The target was the phosphohistidine phosphatase SixA from Gammaproteobacteria: MQILILRHGEADPYARPDCQRRLTGRGILETEAILSRQLPSLQSVTQIWASPYVRAQETARLVQKILPGIEVQTTDLLVPEANPQRLANAIEAAEMDSVLLVSHQPLVGVFLDWLAGLEPGSHRLGTSALACVETEVIAADCGHLQWVDQP

The starting binder was a 125-residue nanobody: EVQLVESGGGLVQAGGSLRLFCAASGFTLEDFAMAWLRQAPGKRREWVAYIKGEENINYADSVRDRFTISRDNAKNTVSLQMNSLKPEDTAIYFCAAIPADFLIDILDPSSYWHWGQGTQVTVSS

Folding the sequences together gives this model.
């Protein structure tokens, strides 16, 4: 199974409430660049799961532009302080070959480190960062980090 | 492996009652939203009832006040109590599941990830 982890693009730090912060022009451009560079790896994606936060939804829409016909599924499992074990359980229950997760720190870092057996905090995913993990089982230390790409 | 198995269907006279059961395995029922959908001969599958958590319960207008959805987390089962049955309730009834934290259109059958094989309910006039 392929799990792609995308942190949303750069967003306006001053907008309120936090969940309504929108992508900046730079956030859009950086995200588009990463997606274009990794397009070959994205071709196998069958679902996009995204946090309900506006910046994650806008980032997921940029993915849809390059992967037309793939629906975005909105889930609270991808909000910043979501429980990584509940996320893992949902991914396992979906019984699919490839998923793209559009989410936030701290969750993306915690989930990546947990899945791939990395030191906690060893991977700080900046905005627009994209990580690719392959695994047969969605459990601690069972994933294999294939690559990370950032702006 | 996620599995859903329906039971309790059968033949009943109009005005009668049936109770359907859905046994779930491969996941903890508390983490999922559960639904009943039905498909009458020659018609599209339609949503009947939905339950998420203890307080998020919804019914189709055609069954409101006659049907009651409930869950038993200890037995990992969902049930549908069907009272005051009518011939138009004749259908195959399906149990369906999706993780509770997903935002879905509960009316749309394509929203649900897992399905049982269905159980036939026939209401004679």
């Amino acid at each position: 199974m392929q799990i792609l982890i995308l942190r949303h693009g750069e967003a306006d730090p001053y907008a309120r409430p936090d969940c309504q912060r929108r992508l900046t022009g730079r956030g859009i451009l950086e995200t588009e660049a990463i997606l274009s560079r990794q397009l070959p790896s994205l071709q196998s994606v069958t679902q996009i799961w995204a946090s309900p936060y506006v910046r994650a939804q806008e980032t997921a829409r940029l993915v849809q532009k390059i992967l037309p016909g793939i629906e975005v599924q909105t889930t609270d499992l991808l909000v910043p302080e979501a429980n990584p074990q509940r996320l893992a359980n949902a991914i396992e229950a979906a019984e699919m070959d490839s998923v793209l997760l559009v989410s936030h720190q701290p969750l993306v870092g915690v989930f990546l480190d947990w899945l791939a057996g990395l030191e906690p905090g060893s991977h700080r995913l900046g905005t627009s960062a994209l990580a690719c993990v392959e695994t047969e089982v969605i459990a601690a230390d069972c994933g294999h980090l294939q690559w990370v790409d950032q702006p | 492996e996620v599995q859903l198995v329906e039971s309790g269907g059968g033949l009943v006279q109009a005005g009668g009652s049936l109770r359907l059961f859905c046994a779930a395995s491969g996941f903890t029922l508390e983490d999922f939203a559960m639904a009943w959908l039905r498909q009458a001969p020659g018609k599209r599958r339609e949503w009947v009832a939905y339950i998420k958590g203890e307080e998020n319960i919804n019914y189709a207008d055609s069954v409101r006040d006659r049907f009651t959805i409930s869950r038993d987390n200890a037995k990992n089962t969902v049930s549908l109590q069907m009272n005051s049955l009518k011939p138009e309730d004749t259908a195959i009834y399906f149990c369906a599941a999706i993780p509770a934290d997903f935002l879905i259109d509960i009316l749309d059958p394509s929203s649900y990830w897992h399905w049982g094989q269905g159980t036939q309910v026939t209401v004679s006039s």

The site spanned SixA strand residues Trp49 and Gln73 to Thr75, loop residues Pro52, Asp76, Leu77 and Glu95, and a helical face bearing Arg86, Asn89, Ala90, Ala93 and Ala94. The nanobody's CDR3 lay along the strand and reached the helix, CDR1 also met the helix, and framework Val2 sat beside the target's Ala93 and Glu95. Numbering is sequential along each chain rather than by an antibody scheme.

All structures and effects on binding described here came from computation, with nothing measured experimentally. Each nanobody mutant was compared with the baseline, the best design up to that point.

## Positions 101, 103 and 114

Asp101 to Trp, Leu103 to Ile and His114 to Pro were together predicted to destabilize the complex severely. In the baseline, Asp101 made backbone hydrogen bonds with the target's Thr75 and Asp76, touched its Leu77 and formed a salt bridge with its Arg86. Leu103 paired backbones with SixA's Thr74, and His114 hydrogen-bonded to the backbone of its Ala93. The mutant could not be placed reliably, and no single edit could be blamed.

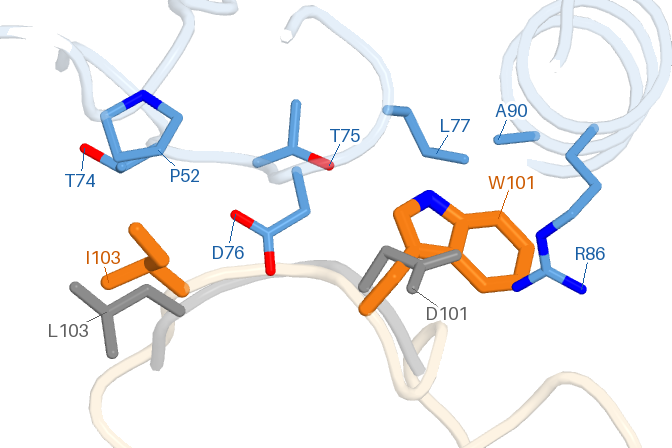
Asp101 to Trp and Leu103 to Ile are laid onto the baseline pose, with old side chains gray, new ones orange, and target residues, including Thr74 to Leu77 and Arg86, blue. In every panel, a dashed line is a polar contact in that particular model; the discussion ignores those that don't recur across predictions.

## Two CDR3 aromatics

Pairing Phe102 to Ile with Trp113 to Tyr was computed to be highly unfavorable. Phe102 had rested against the target's Trp49, Gln73, Thr75 and Leu77, while Trp113 covered its Trp49, Ala93 and Ala94. No dependable pose emerged, possibly because shrinking both side chains left this largely nonpolar patch poorly filled.

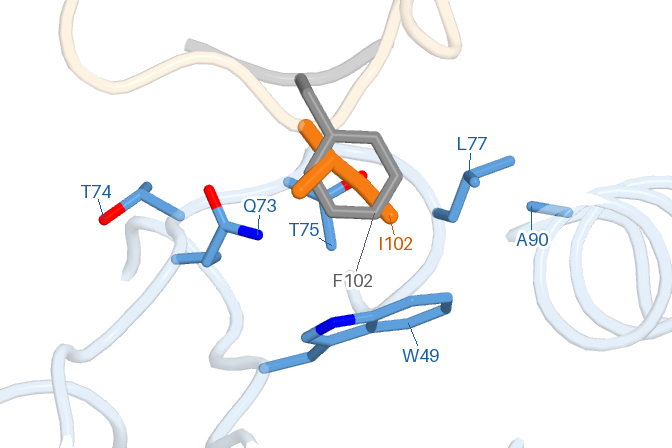
Phe102 to Ile is overlaid on the baseline pose near target Trp49, Gln73, Thr75 and Leu77.

## Position 102

Phe102 to Trp alone was expected to hurt binding greatly. The position stayed aromatic, yet the model no longer settled on a binding mode. The space that phenylalanine occupied between SixA's Trp49 and Leu77 probably selected for shape as well as hydrophobicity.

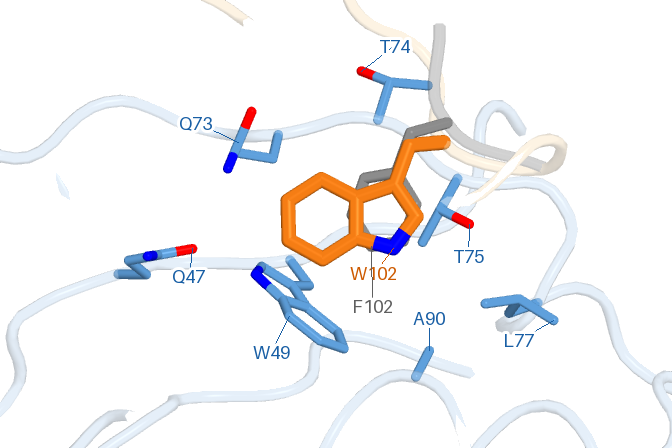
Phe102 to Trp is superimposed on the baseline pose among target Gln47, Trp49, Gln73 and Leu77.

## Position 99

With Pro99 to Tyr, the nanobody was expected to be a much weaker binder. Proline had sat against the target's Ala90, whereas the tyrosine mutant had no trustworthy pose. A large ring may not have fitted so near the helix, and losing proline's rigidity may also have loosened CDR3.

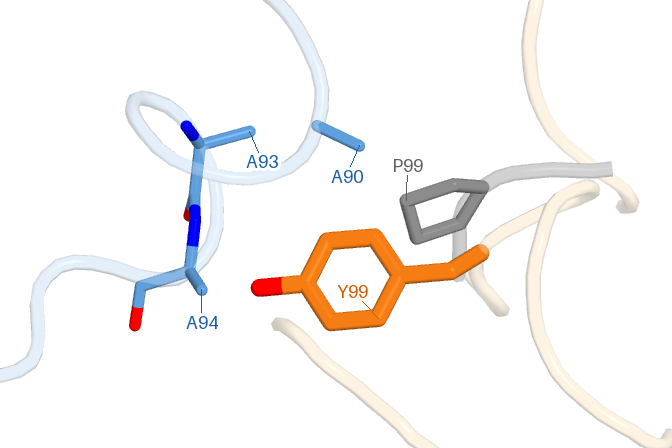
Pro99 to Tyr is placed on the baseline pose facing target Ala90, Ala93 and Ala94.

## Positions 101, 106 and 113

The combination of Asp101 to Gly, Ile106 to Leu and Trp113 to Phe was predicted to be strongly deleterious. It removed a side chain paired with SixA's Arg86, altered a residue with no lasting target contact, and reduced the ring lying over SixA's Trp49, Ala93 and Ala94. The resulting complex was too uncertain to interpret, and this mutant alone could not separate the three effects.

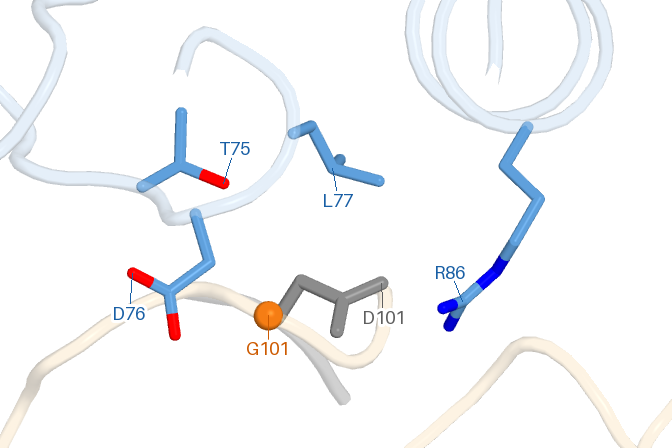
Asp101 to Gly is shown with target Thr75, Asp76, Leu77 and Arg86.

## Positions 102, 103 and 113

Phe102 to Leu, Leu103 to Asp and Trp113 to Tyr were jointly computed to be very unfavorable. Both binder residues touching the target's Trp49 became smaller, and a charge replaced the leucine against its Thr74. Lost nonpolar packing was a plausible cause, though there was no reliable structure to check.

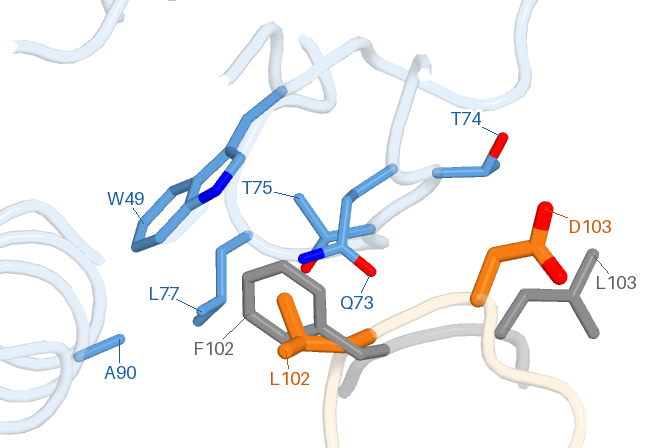
Phe102 to Leu and Leu103 to Asp are overlaid on the baseline pose beside target Trp49, Gln73, Thr74 and Leu77.

## Threonine at 101

On its own, Asp101 to Thr was predicted to destabilize the complex greatly. The backbone at this position had bonded to SixA's Thr75 and Asp76, but the mutant could not be positioned with confidence. Threonine drops the charge and also branches right beside the main chain, which may have crowded or distorted that close pairing.

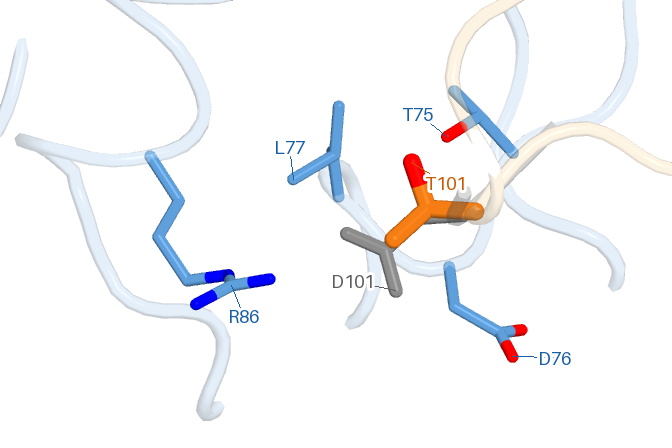
Asp101 to Thr appears beside target Thr75, Asp76, Leu77 and Arg86.

## Glycine at 101

Asp101 to Gly, this time alone, was predicted to be beneficial and entered the baseline. Glycine gave up the salt bridge to the target's Arg86 and the contact with its Leu77, but kept the backbone hydrogen bonds to its Thr75 and Asp76. The binder's Asp31 also gained a hydrogen bond to SixA's Asn89.

The main chain therefore seemed to matter more here than the charge, and glycine's flexibility may have eased its fit. The earlier triple mutant containing this glycine presumably suffered from its other edits.

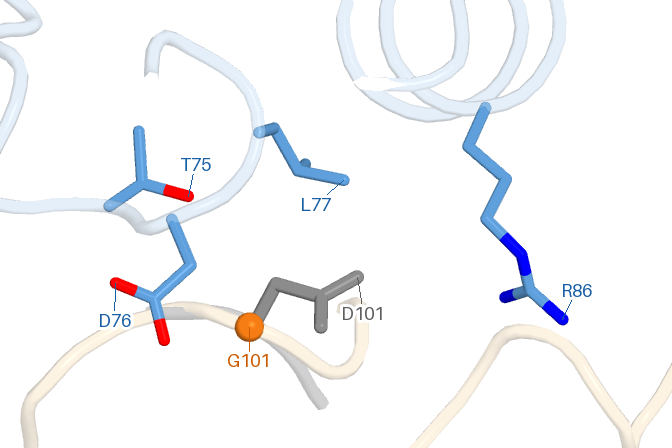
Asp101 to Gly is drawn against target Thr75, Asp76, Leu77 and Arg86.

## Position 29

In CDR1, Leu29 to Phe was expected to help binding, and it was carried forward. Neither side chain made steady contact with SixA, but the neighboring binder residue Thr28 gained a hydrogen bond to the target's Asn89. This position commonly points into the nanobody core, so phenylalanine may have acted by seating CDR1 better against the helix.

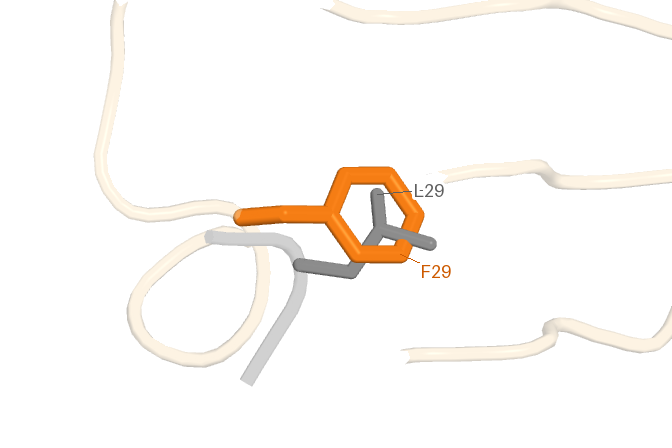
Leu29 to Phe is shown with no target residue near enough to draw.

## Positions 32 and 53

The mutant with Phe32 to Met and Gly53 to Asp was expected to be a stronger binder and became the baseline. Phe32 had leaned on the target's Ala93, whereas methionine held no consistent contact in this model. Position 53, in CDR2, had none before or after. The contacts did not explain the gain, and neither edit could take the credit alone.

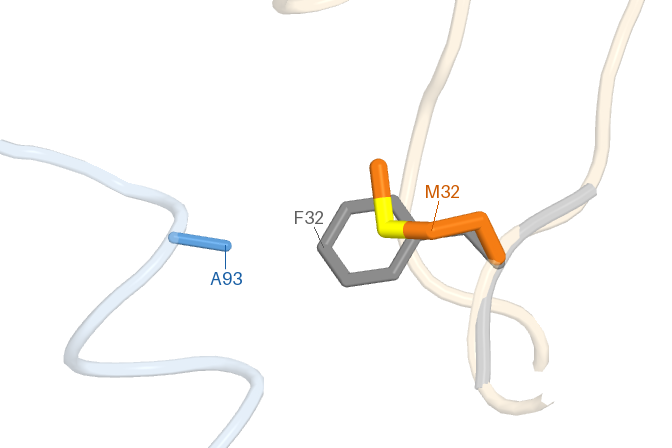
Phe32 to Met is shown next to target Ala93.

## Positions 99 and 100

Pro99 to Phe with Ala100 to Asp was computed to be sharply unfavorable. In the baseline, Pro99 touched SixA's Ala90, and the Ala100 backbone now hydrogen-bonded to its Arg86. The mutant gave no credible pose. This echoed the tyrosine result and suggested that position 99 tolerated aromatic rings poorly, although the aspartate may have contributed.

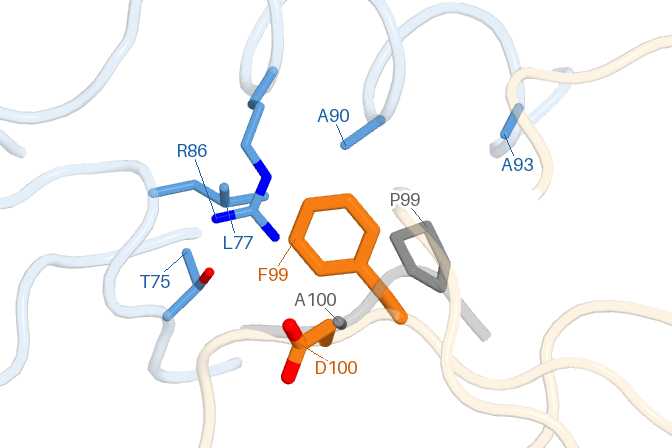
Pro99 to Phe and Ala100 to Asp are laid onto the baseline pose near target Leu77, Arg86, Ala90 and Ala93.

## Position 107

Leu107 to Arg was predicted to be roughly neutral and was not kept. Neither residue engaged the target persistently, which probably explained why exchanging a hydrophobic side chain for a charged one mattered so little.

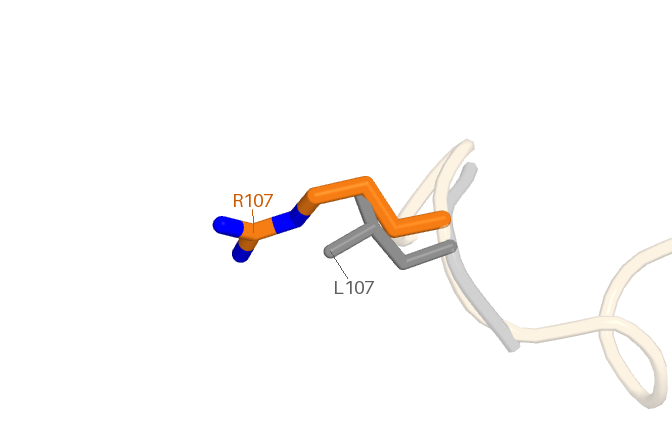
Leu107 to Arg is shown without target residues, as none lies close enough.

## Positions 100, 104 and 106

Together, Ala100 to Ile, Ile104 to Val and Ile106 to Leu were predicted to stabilize the complex, and all three were retained. Ile100 preserved the backbone hydrogen bond to the target's Arg86, while positions 104 and 106 still lacked steady target contacts. Better packing within CDR3 was possible, but the contacts offered no explanation. Since Gly101 and Leu106 had now both appeared in improved designs, Trp113 to Phe became the likeliest liability in the earlier mutant that combined them.

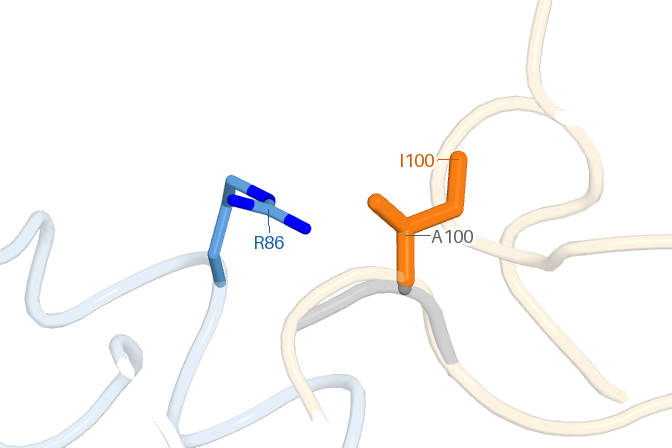
Ala100 to Ile is drawn beside target Arg86.

## Position 113

Trp113 to Leu was expected to hurt binding severely. Tryptophan had bridged SixA's strand residue Trp49 and its helical Ala93 and Ala94, and without it the nanobody had no well-defined placement. Leucine was probably too small to span that surface, in keeping with the mutants that included tyrosine or phenylalanine here.

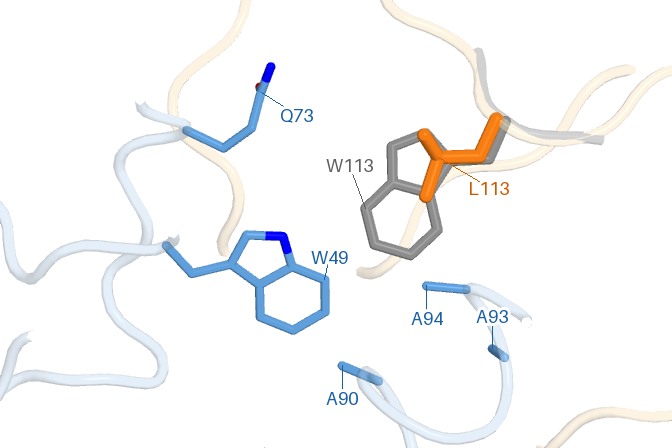
Trp113 to Leu appears among target Trp49, Gln73, Ala90, Ala93 and Ala94.

## Positions 101 and 114

Combining Gly101 to Ser with His114 to Trp was predicted to be highly deleterious. Glycine had bonded to the target's Thr75 and Asp76, and histidine to its Ala93 backbone. The new contacts could not be modelled reliably. Serine may have restricted the loop, or tryptophan may have been too bulky to reproduce histidine's bond, but neither was tested alone.

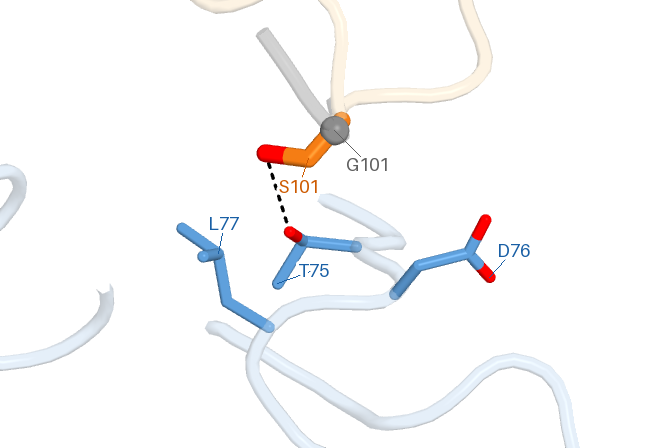
Gly101 to Ser is shown alongside target Thr75, Asp76 and Leu77.

## The best design and what SixA favors

The highest-ranked design was: EVQLVESGGGLVQAGGSLRLFCAASGFTFEDMAMAWLRQAPGKRREWVAYIKDEENINYADSVRDRFTISRDNAKNTVSLQMNSLKPEDTAIYFCAAIPIGFLVDLLDPSSYWHWGQGTQVTVSS

It carried Leu29 to Phe, Phe32 to Met, Gly53 to Asp, Ala100 to Ile, Asp101 to Gly, Ile104 to Val and Ile106 to Leu, and was expected to be a far stronger binder than the start. Its interface was modelled with confidence, and here Met32 did rest against the target's Ala93.

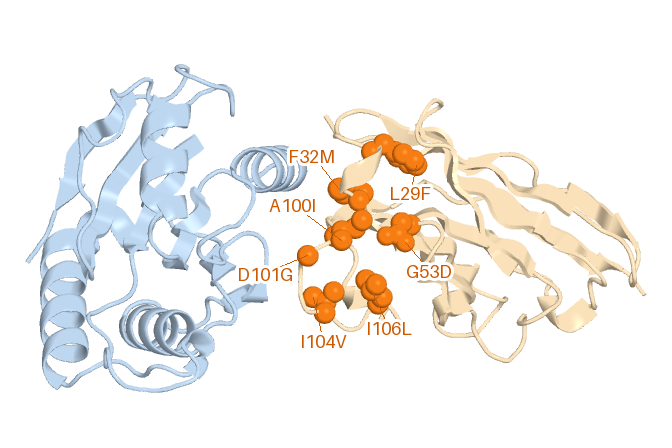
The whole final complex is shown with the target pale blue, the binder pale orange, and side chains that differ from the start as orange spheres.

The predictions favored a CDR3 whose backbone paired with SixA's Thr74 to Asp76, using glycine at 101 and leucine at 103. Around the target's Trp49 they favored two particular aromatics, Phe102 and Trp113, with compact Pro99 against its Ala90. Polar contacts completed the interface: binder Thr28 and Asp31 with target Asn89, binder Asp31 and the Ile100 backbone with target Arg86, binder His114 with the target's Ala93 backbone, and binder Val2 with target Glu95. Away from direct contact, phenylalanine was preferred at 29, and 107 accepted a charge.

The predictions argued most clearly against an aromatic at 99, threonine at 101, a larger ring at 102 and a smaller side chain at 113. Leu103 and His114 were changed only alongside other edits, so the case for keeping them was less certain. Overall, the models favored preserving the backbone pairing and aromatic packing while varying the loop residues around them.